A nanobody against a nuclear transport factor 2 family protein

The starting design is a 115-residue nanobody that sits against a nuclear transport factor 2 family protein from Comamonadaceae, meeting it with all three CDRs and part of the framework. Both the structures and the effects of mutations come from computation, not from experiment. Residues are numbered sequentially along each chain, not by an antibody scheme.

Target sequence: MNFGTFISSSGRRAALAALALFALAGCASLQPATPEEAVSARAAQRWKALIAHDWPAAYEFLTPAFRATMNVERYAYRFVGVPRWLDATAVRSAKCEEDRCTVVVNIVVDYPTKANTKTLNTDVTETWLREDGQWYKYEAM

Starting nanobody: QVQLQESGGGLVQAGGSLRLSCAVSGIIVKDNVLYWYRQAPGKQRELVAIIVNPGMELYADSAKGRFTISRDNTKNTVYLQMDNLKPEDTAVYYCNAKVGGILYWGQGTQVTVSS

The predicted pose of the binder on its target:
């Protein structure tokens, strides 16, 4: 099939129709995520940073107010002696009201004993706040 | 030198509540991970709760829903609030920190839950 034959008379209509269909599908894919979906994605991304020990990346998810009072170097010191985060298996729930969400994340972490290291599977509950159109994890000082 | 001292144990009726305290010196509680463990007679010491930093508290299954770990940075103290206590919670409770690869333990506080 020649490209020129397809485009000469019906190609423009087919291209416009294809662009219209792609634009409609693109418009559907551009619909905003719900607050619960948005905050869950952010929480999962933050936990990936924590598991990787990428403290600067994890720090960027914290509220602007926290970051204004605690720089990234001092934030990283909070993880000295922290048990290893082994996995963050799922965001189990996110419940949002206005500019506040409560997020529950299931994690696996090790902890020390006298003889060895053991594992704990447990949930963490996080408060997320919306500021300037973005969700940030609240962290107490 | 890191020192940990537990207090607040005692005798309590089943269904009752106690708050344990762990006074810490030699490190700043705000900047460190603190643990609560317990040891019943004839049993191994087991984890109860972990506080990593403000807003991250982790619980063993035996404690979840009944116990709350917290801290007061102005008093450099960690707490374990224990509610709905059961006879199975009878144990010596220890707070612990790991600093520089070394585990530091308090002397423990006895909790006894009567039926």
């Amino acid at each position: 099939m020649n490209f020129g034959t397809f485009i000469s008379s019906s190609g423009r209509r087919a291209a416009l129709a294809a662009l219209a269909l792609f634009a409609l599908a693109g418009c559907a894919s551009l619909q905003p995520a719900t607050p619960e979906e948005a905050v869950s994605a952010r929480a999962a991304q933050r936990w990936k940073a924590l598991i990787a020990h990428d403290w600067p990346a994890a720090y960027e998810f914290l509220t602007p107010a926290f970051r204004a009072t605690m720089n990234v170097e001092r934030y990283a010191y909070r993880f000295v002696g922290v048990p290893r985060w082994l996995d963050a298996t799922a965001v189990r729930s996110a419940k949002c009201e206005e500019d506040r969400c409560t997020v529950v994340v299931n994690i696996v972490v090790d902890y020390p004993t006298k003889a060895n290291t053991k594992t704990l599977n447990t949930d963490v509950t996080e408060t997320w706040l919306r500021e300037d159109g973005q969700w940030y994890k609240y962290e107490a000082m | 030198q890191v020192q940990l001292q537990e207090s607040g144990g005692g005798l309590v009726q089943a269904g009752g509540s106690l708050r344990l305290s762990c006074a810490v010196s030699g490190i700043i509680v705000k900047d460190n991970v603190l643990y609560w463990y317990r040891q019943a007679p004839g049993k191994q010491r087991e984890l109860v709760a972990i506080i990593v930093n403000p807003g991250m508290e982790l619980y063993a299954d035996s404690a979840k829903g009944r116990f709350t770990i917290s801290r007061d940075n102005t008093k450099n103290t960690v707490y374990l609030q224990m509610d709905n206590l059961k006879p199975e919670d009878t144990a010596v409770y220890y707070c612990n920190a790991k600093v520089g690869g070394i585990l530091y333990w308090g002397q423990g506080t006895q909790v006894t839950v009567s039926s």

CDR2 covers much of the site. Its Pro54 rests on the target's helical Arg78, Met56 on Trp47 and Trp85, and Leu58 on the strand residues Ile107 and Thr122, while Tyr59 hydrogen-bonds to Thr122 through its backbone. The nanobody's Val33 and Val52 meet the target loop around Val82, and its Tyr35, Tyr37, Leu47, Lys98 and Leu103 gather around the target's Tyr111 and Pro112. Framework Lys64 forms a salt bridge with the target's Asp123.

Each round mutates the best design so far, called the reference. Mutated residues always belong to the nanobody, and the partners they touch to the target.

Round 1. Lys30→Arg, Ile50→Met and Tyr59→Trp come together. Lys30 in CDR1 has no stable partner, Ile50 in CDR2 grazes Tyr111 and Leu120, and Tyr59 makes its backbone bond to Thr122. The result is a predicted loss, and the starting design remains the reference. Met50 reaches Pro83 and Trp59 keeps the backbone bond, but Arg30 lies close to the target's Arg78. Repulsion between these positive charges is a plausible cause, though it is not tested alone.

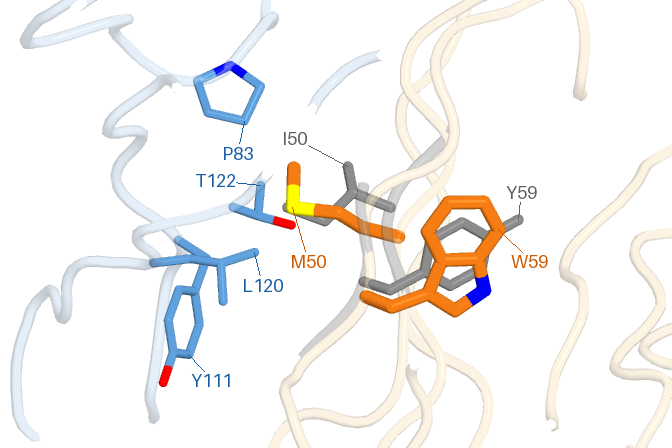
Tyr59→Trp and Ile50→Met beside Pro83, Tyr111, Leu120 and Thr122, with old side chains gray, new ones orange and target residues blue. Only one of the repeated predictions is pictured each time, with dashes for its possible hydrogen bonds; the discussion ignores those that don't recur across predictions.

Round 2. Pro54→Thr replaces the CDR2 proline that leans on Arg78. This brings a predicted gain and becomes the reference. Thr54 touches Phe79 as well as Arg78, and nearby Asn53 picks up Val82 while Met56 adds Val124. Removing the proline's backbone constraint may let the loop settle more closely against the helix.

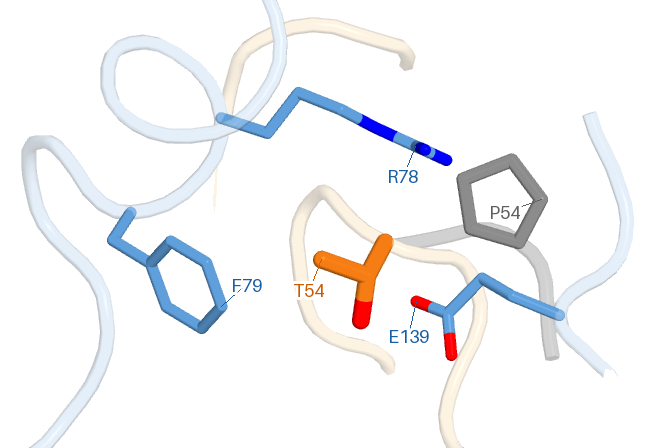
Pro54→Thr near Arg78, Phe79 and Glu139, with the old binder laid onto the new pose.

Round 3. The mutations are Val33→Thr in CDR1, Val52→Leu in CDR2 and Lys98→Asp in CDR3. Val33 lies against Val82 and Pro83, Val52 now only brushes Pro83 and Trp85, and Lys98 rests on Pro112. A loss is predicted, so none is kept. Leu52 fills out against Val82, Pro83 and Trp85, but Thr33 retains only Pro83, and Asn53 comes away from Arg78 and Val82. Asp98 still meets Pro112, although a short carboxylate is probably a poorer partner for that ring than lysine's long aliphatic stem.

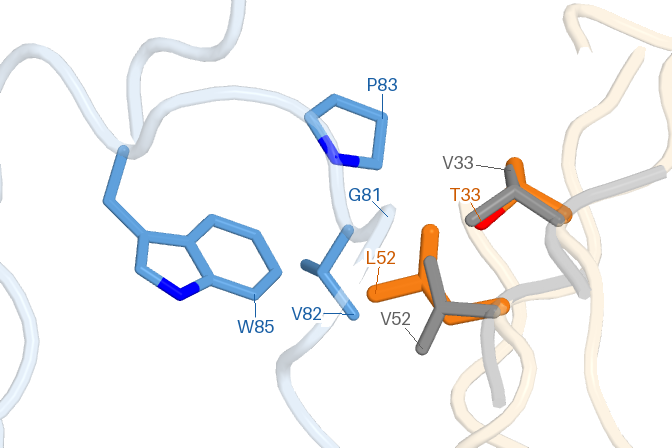
Val33→Thr and Val52→Leu, shown with Gly81, Val82, Pro83 and Trp85.

Round 4. Thr54→Tyr and Lys98→Trp put aromatic rings where threonine touches Arg78 and Phe79 and where lysine touches Pro112. The pair gives a predicted gain and is carried forward. Both new residues keep those partners, Leu58 gains Trp85 and Leu103 gains Thr113, while Asn53 stops packing against Arg78 and Val82. Aromatic faces generally sit well on arginine, phenylalanine and proline, so either mutation could be responsible, or both.

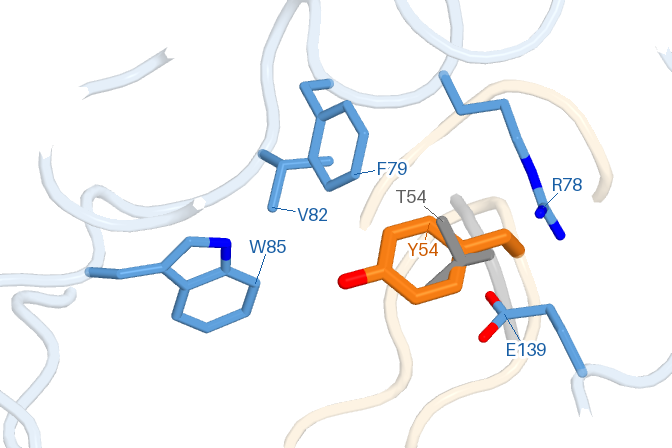
Thr54→Tyr among Arg78, Phe79, Val82, Trp85 and Glu139.

Round 5. Leu58→Val shortens the CDR2 residue lying across Trp85, Val109 and Thr122, and Leu103→Arg puts a charge on the CDR3 residue covering Pro112 and Thr113. The predicted loss is large, and the reference stands. Val58 only skims the strands, and Arg103 keeps Pro112 alone. Other contacts go too: Leu47 with Leu120, Tyr54 with Arg78, and Trp98 with Pro112. Valine may be too short to seat CDR2, though the arginine could share the blame.

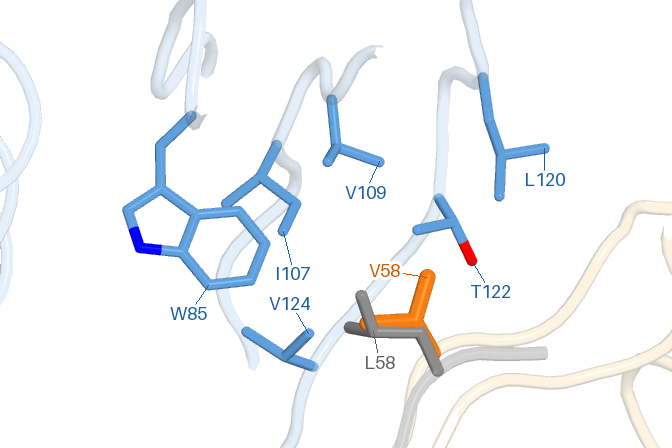
Leu58→Val with Trp85, Ile107, Val109, Leu120, Thr122 and Val124.

Round 6. Ile50→Val, Leu58→Ile and Leu103→Ser alter a light contact with Tyr111 and Leu120, the packing on Trp85, Val109 and Thr122, and the cover over Pro112 and Thr113, respectively. They are dropped after a large predicted loss. Val50 just reaches Pro83, Ile58 holds only Trp85, Ser103 has no lasting contact, and Leu47 again leaves Leu120. Isoleucine is the same size as leucine, so its reduced packing hints that shape matters at 58, but the other mutations also remove hydrophobic surface.

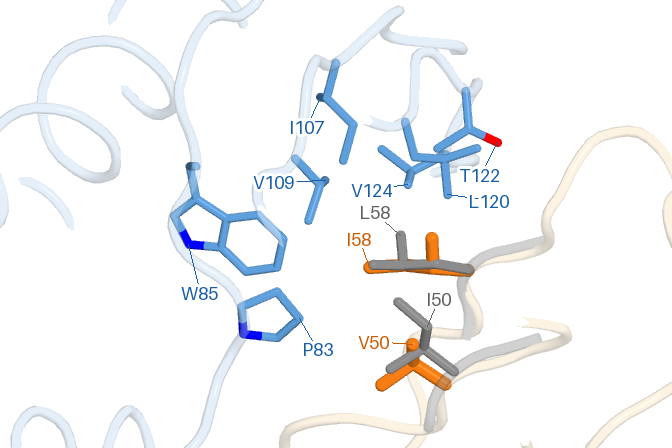
Leu58→Ile and Ile50→Val amid Pro83, Trp85, Ile107, Val109, Leu120, Thr122 and Val124.

Round 7. Val33→Thr and Val52→Leu return, now as a pair. In this reference both valines touch Val82, and Val33 also meets Pro83. The prediction is essentially unchanged, and the reference is retained. Thr33 sits on Pro83, and Leu52 trades Val82 for Pro83 and Trp85. That this pair is tolerated casts suspicion on Asp98 in round 3, although the background has changed since then.

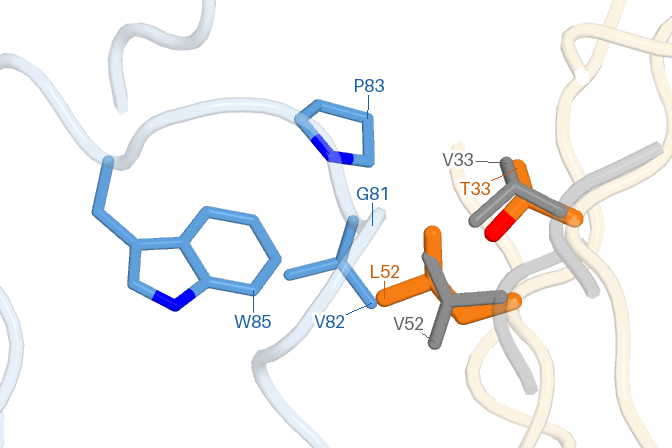
Val33→Thr and Val52→Leu next to Gly81, Val82, Pro83 and Trp85.

Round 8. Val33→Leu, Tyr35→Pro and Tyr54→Phe change the residues lying on Val82 and Pro83, on Pro112, and on Arg78 and Phe79. A large predicted loss follows, and the set is discarded. Leu33 keeps Pro83 and Phe54 keeps both helix partners, but Pro35 loses hold of the target. Leu58 also leaves Trp85 and Leu103 leaves Thr113, with a new hydrogen bond from framework Gln44 to Lys118 evidently failing to compensate. Pro35 is the likeliest culprit, since it removes a ring from the interface and may distort the nanobody's strand.

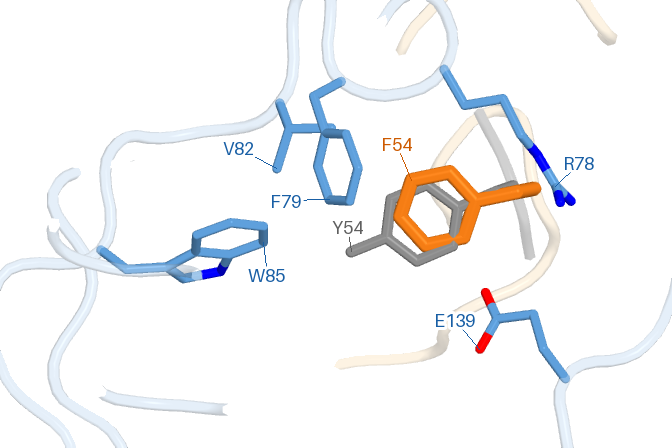
Tyr54→Phe, drawn with Arg78, Phe79, Val82, Trp85 and Glu139.

Round 9. Val33→Thr is combined with Glu57→Pro and Leu103→Glu. Val33 contacts Val82 and Pro83, Glu57 in CDR2 has no regular partner, and Leu103 covers Pro112 and Thr113. Together they produce a predicted gain and become the reference. Thr33 keeps Pro83, while Pro57 only grazes Val124 and Glu103 only grazes Lys114. More happens elsewhere: Ile50 settles on Tyr111, Val52 on Pro83 and Tyr54 on Trp85, while Tyr37 gives up Tyr111 and its hydrogen bond to the Pro112 backbone. Proline may stiffen CDR2 in a useful shape, and glutamate may benefit from the nearby lysine, but the contributions cannot be separated.

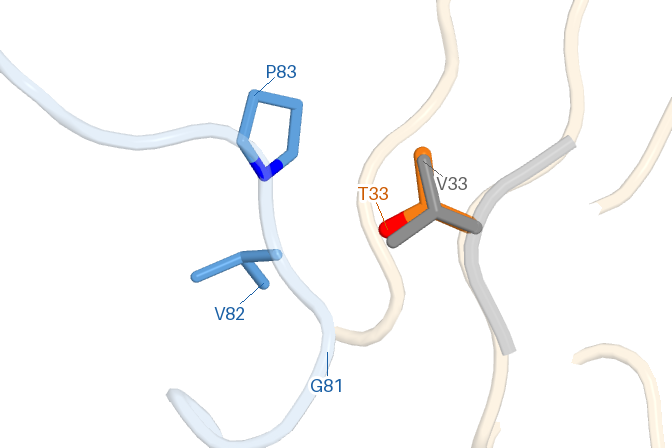
Val33→Thr beside Gly81, Val82 and Pro83.

Round 10. Leu58→Asp is made alone, at the contact with Trp85, Val109 and Thr122. The predicted loss is large, so leucine stays. The nanobody no longer has a reliable modelled position on the target, leaving no new contacts to read. Most likely this largely nonpolar patch cannot accept a short, charged side chain that must shed its water to enter.

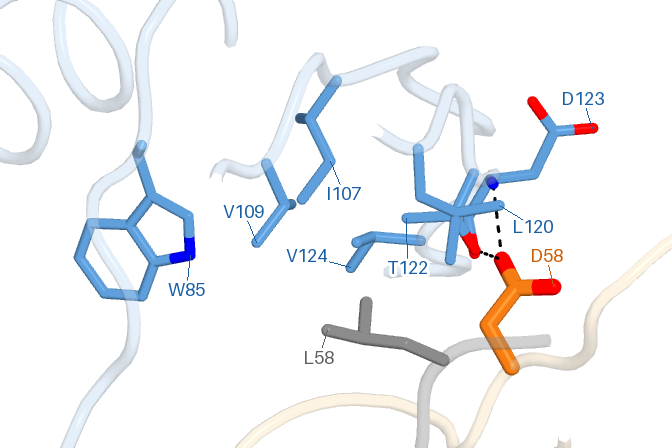
Leu58→Asp with Trp85, Ile107, Val109, Leu120, Thr122, Asp123 and Val124.

Round 11. Asn53→Ser trims a CDR2 residue that hydrogen-bonds to the backbone of Arg78. No real change is predicted, and the reference keeps asparagine. Ser53 makes the same bond, Thr33 adds one to the Gly81 backbone, and Val52 touches Val82. Either small polar residue appears adequate here, and the extra contacts bring no evident benefit.

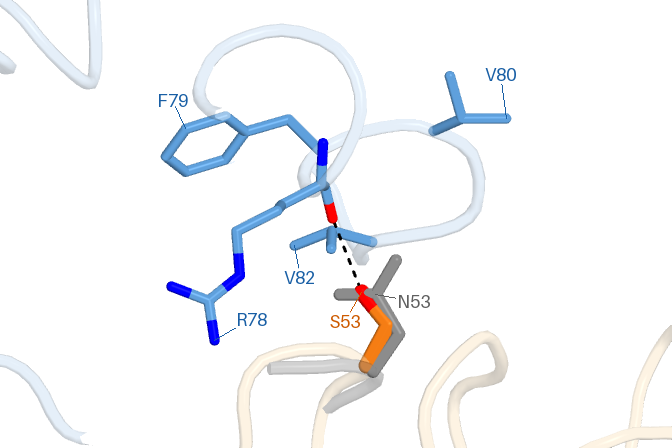
Asn53→Ser near Arg78, Phe79, Val80 and Val82.

Round 12. Tyr35→Trp, Ile50→Thr and Leu58→Phe act on the middle of the interface, where Tyr35 meets Tyr111 and Pro112, Ile50 meets Tyr111, and Leu58 spans Trp85, Val109 and Thr122. The combination suffers a large predicted loss and is set aside. No trustworthy binding pose emerges. The bigger rings may crowd the site while threonine weakens the nonpolar contact with Tyr111, but without a pose this is conjecture.

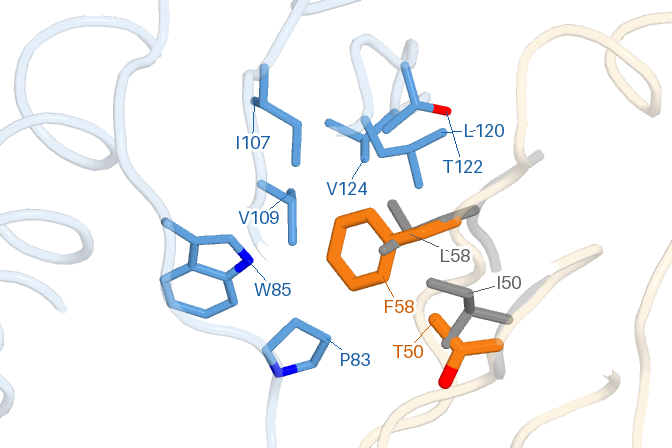
Leu58→Phe and Ile50→Thr among Pro83, Trp85, Ile107, Val109, Leu120, Thr122 and Val124.

Round 13. Thr33→Ser and Tyr35→Ser shrink the CDR1 residues that rest on Pro83 and on Tyr111 and Pro112. The outcome is a predicted loss, leaving the reference in place. Ser33 makes only glancing contact with Gly81, Val82 and Pro83, and Ser35 makes none that persists. Both seem too small to bridge the gap, with the missing tyrosine ring presumably the greater cost.

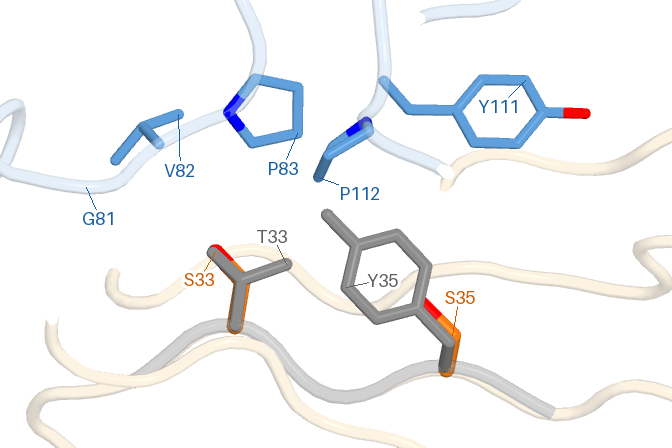
Thr33→Ser and Tyr35→Ser, shown with Gly81, Val82, Pro83, Tyr111 and Pro112.

Round 14. Trp98→Phe reduces the CDR3 ring that now extends over Pro112, Thr113 and Lys114. The prediction holds about level, and tryptophan is retained. Phe98 touches only Pro112, which Tyr35 lets go, while Glu103 packs against Lys114 and hydrogen-bonds to its backbone. An aromatic face on Pro112 may be enough, with the glutamate making up for the shorter reach.

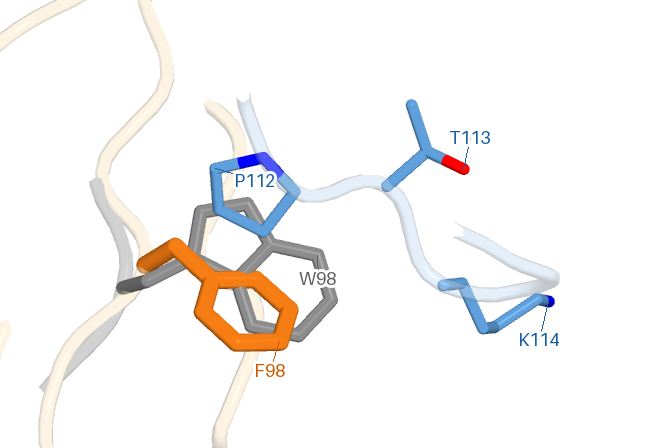
Trp98→Phe alongside Pro112, Thr113 and Lys114.

Round 15. The mutations are Thr33→Gly, Tyr54→Pro and Leu58→Thr. Thr33 sits on Pro83, Tyr54 lies among Arg78, Phe79, Val82 and Trp85, and Leu58 contacts Trp85, Val109 and Thr122. They incur a large predicted loss and go no further. The model cannot place the nanobody with confidence. Packing surface is stripped from all three positions at once, which probably explains the result and agrees with the earlier gain on replacing Pro54.

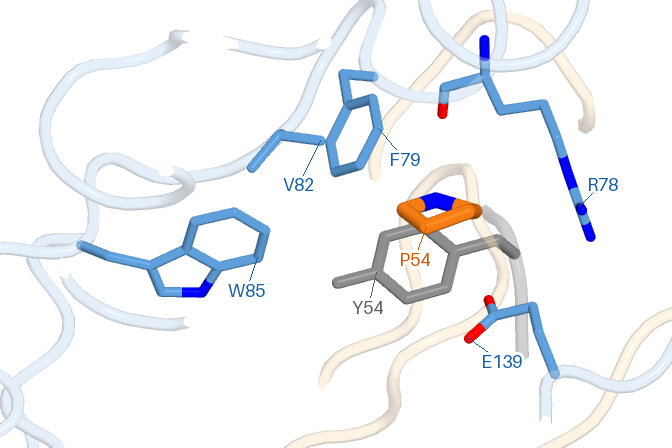
Tyr54→Pro with Arg78, Phe79, Val82, Trp85 and Glu139.

Round 16. Tyr35→Phe, Asn53→Tyr and Tyr54→Ile alter the ring on Tyr111 and Pro112, the residue bonded to the Arg78 backbone, and the ring among Arg78, Phe79, Val82 and Trp85. A large loss is predicted, and the reference is unchanged. Phe35 exchanges Pro112 for Val82. Tyr53 keeps the bond and spreads over Arg78, Phe79, Gly81 and Val82, while Ile54 holds just Arg78 and Phe79. Val52 gains Trp85, but Leu58 loses it. The contacts do not readily explain so large a drop, though moving the bulk from 54 to 53 may shift CDR2 unfavorably.

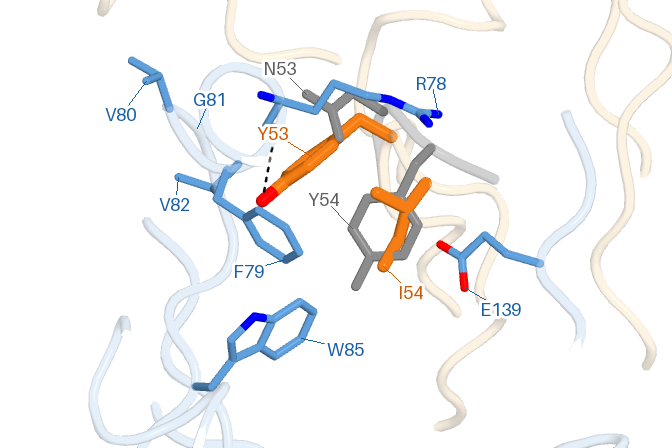
Asn53→Tyr and Tyr54→Ile amid Arg78, Phe79, Val80, Gly81, Val82, Trp85 and Glu139.

The best design is the one from round 9. It differs from the start by Val33→Thr, Pro54→Tyr, Glu57→Pro, Lys98→Trp and Leu103→Glu, which together give a large predicted gain and a confidently modelled interface.

Final nanobody: QVQLQESGGGLVQAGGSLRLSCAVSGIIVKDNTLYWYRQAPGKQRELVAIIVNYGMPLYADSAKGRFTISRDNTKNTVYLQMDNLKPEDTAVYYCNAWVGGIEYWGQGTQVTVSS

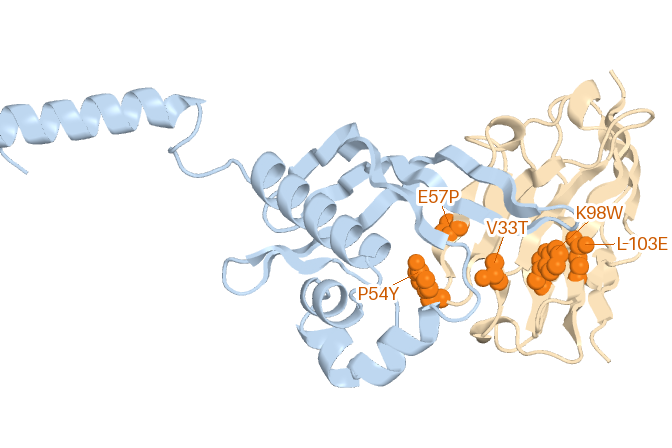
The whole final complex, with the target pale blue, the nanobody pale orange and side chains that differ from the start as orange spheres.

On this target, the predictions favor a broad, mostly nonpolar contact led by CDR2. The nanobody's position 58 is best left as leucine, against the target's Trp85, Val109 and Thr122. Every design that changes it shows a large predicted loss, although only aspartate is tested alone. Tyrosine at 54 suits the surface formed by Arg78, Phe79, Val82 and Trp85, with a small polar residue at 53 bonding to the Arg78 backbone. Around the target's Tyr111 and Pro112, the favored residues are tyrosine at 35, isoleucine at 50 and an aromatic at 98, either tryptophan or phenylalanine. Threonine or valine serves at 33, against Pro83. Pro57 and Glu103 belong to the best combination, without individual evidence for either.

Leu47, Met56 and the Lys64 salt bridge to the target's Asp123 are never mutated, so they are sensible to keep but of untested importance, as is the backbone bond from 59 to Thr122. The predictions argue most firmly against a carboxylate at 58. From combined mutations, they also caution against changing the size or branching there, removing the ring at 35, placing aspartate at 98, or bringing an arginine at 30 close to the target's Arg78.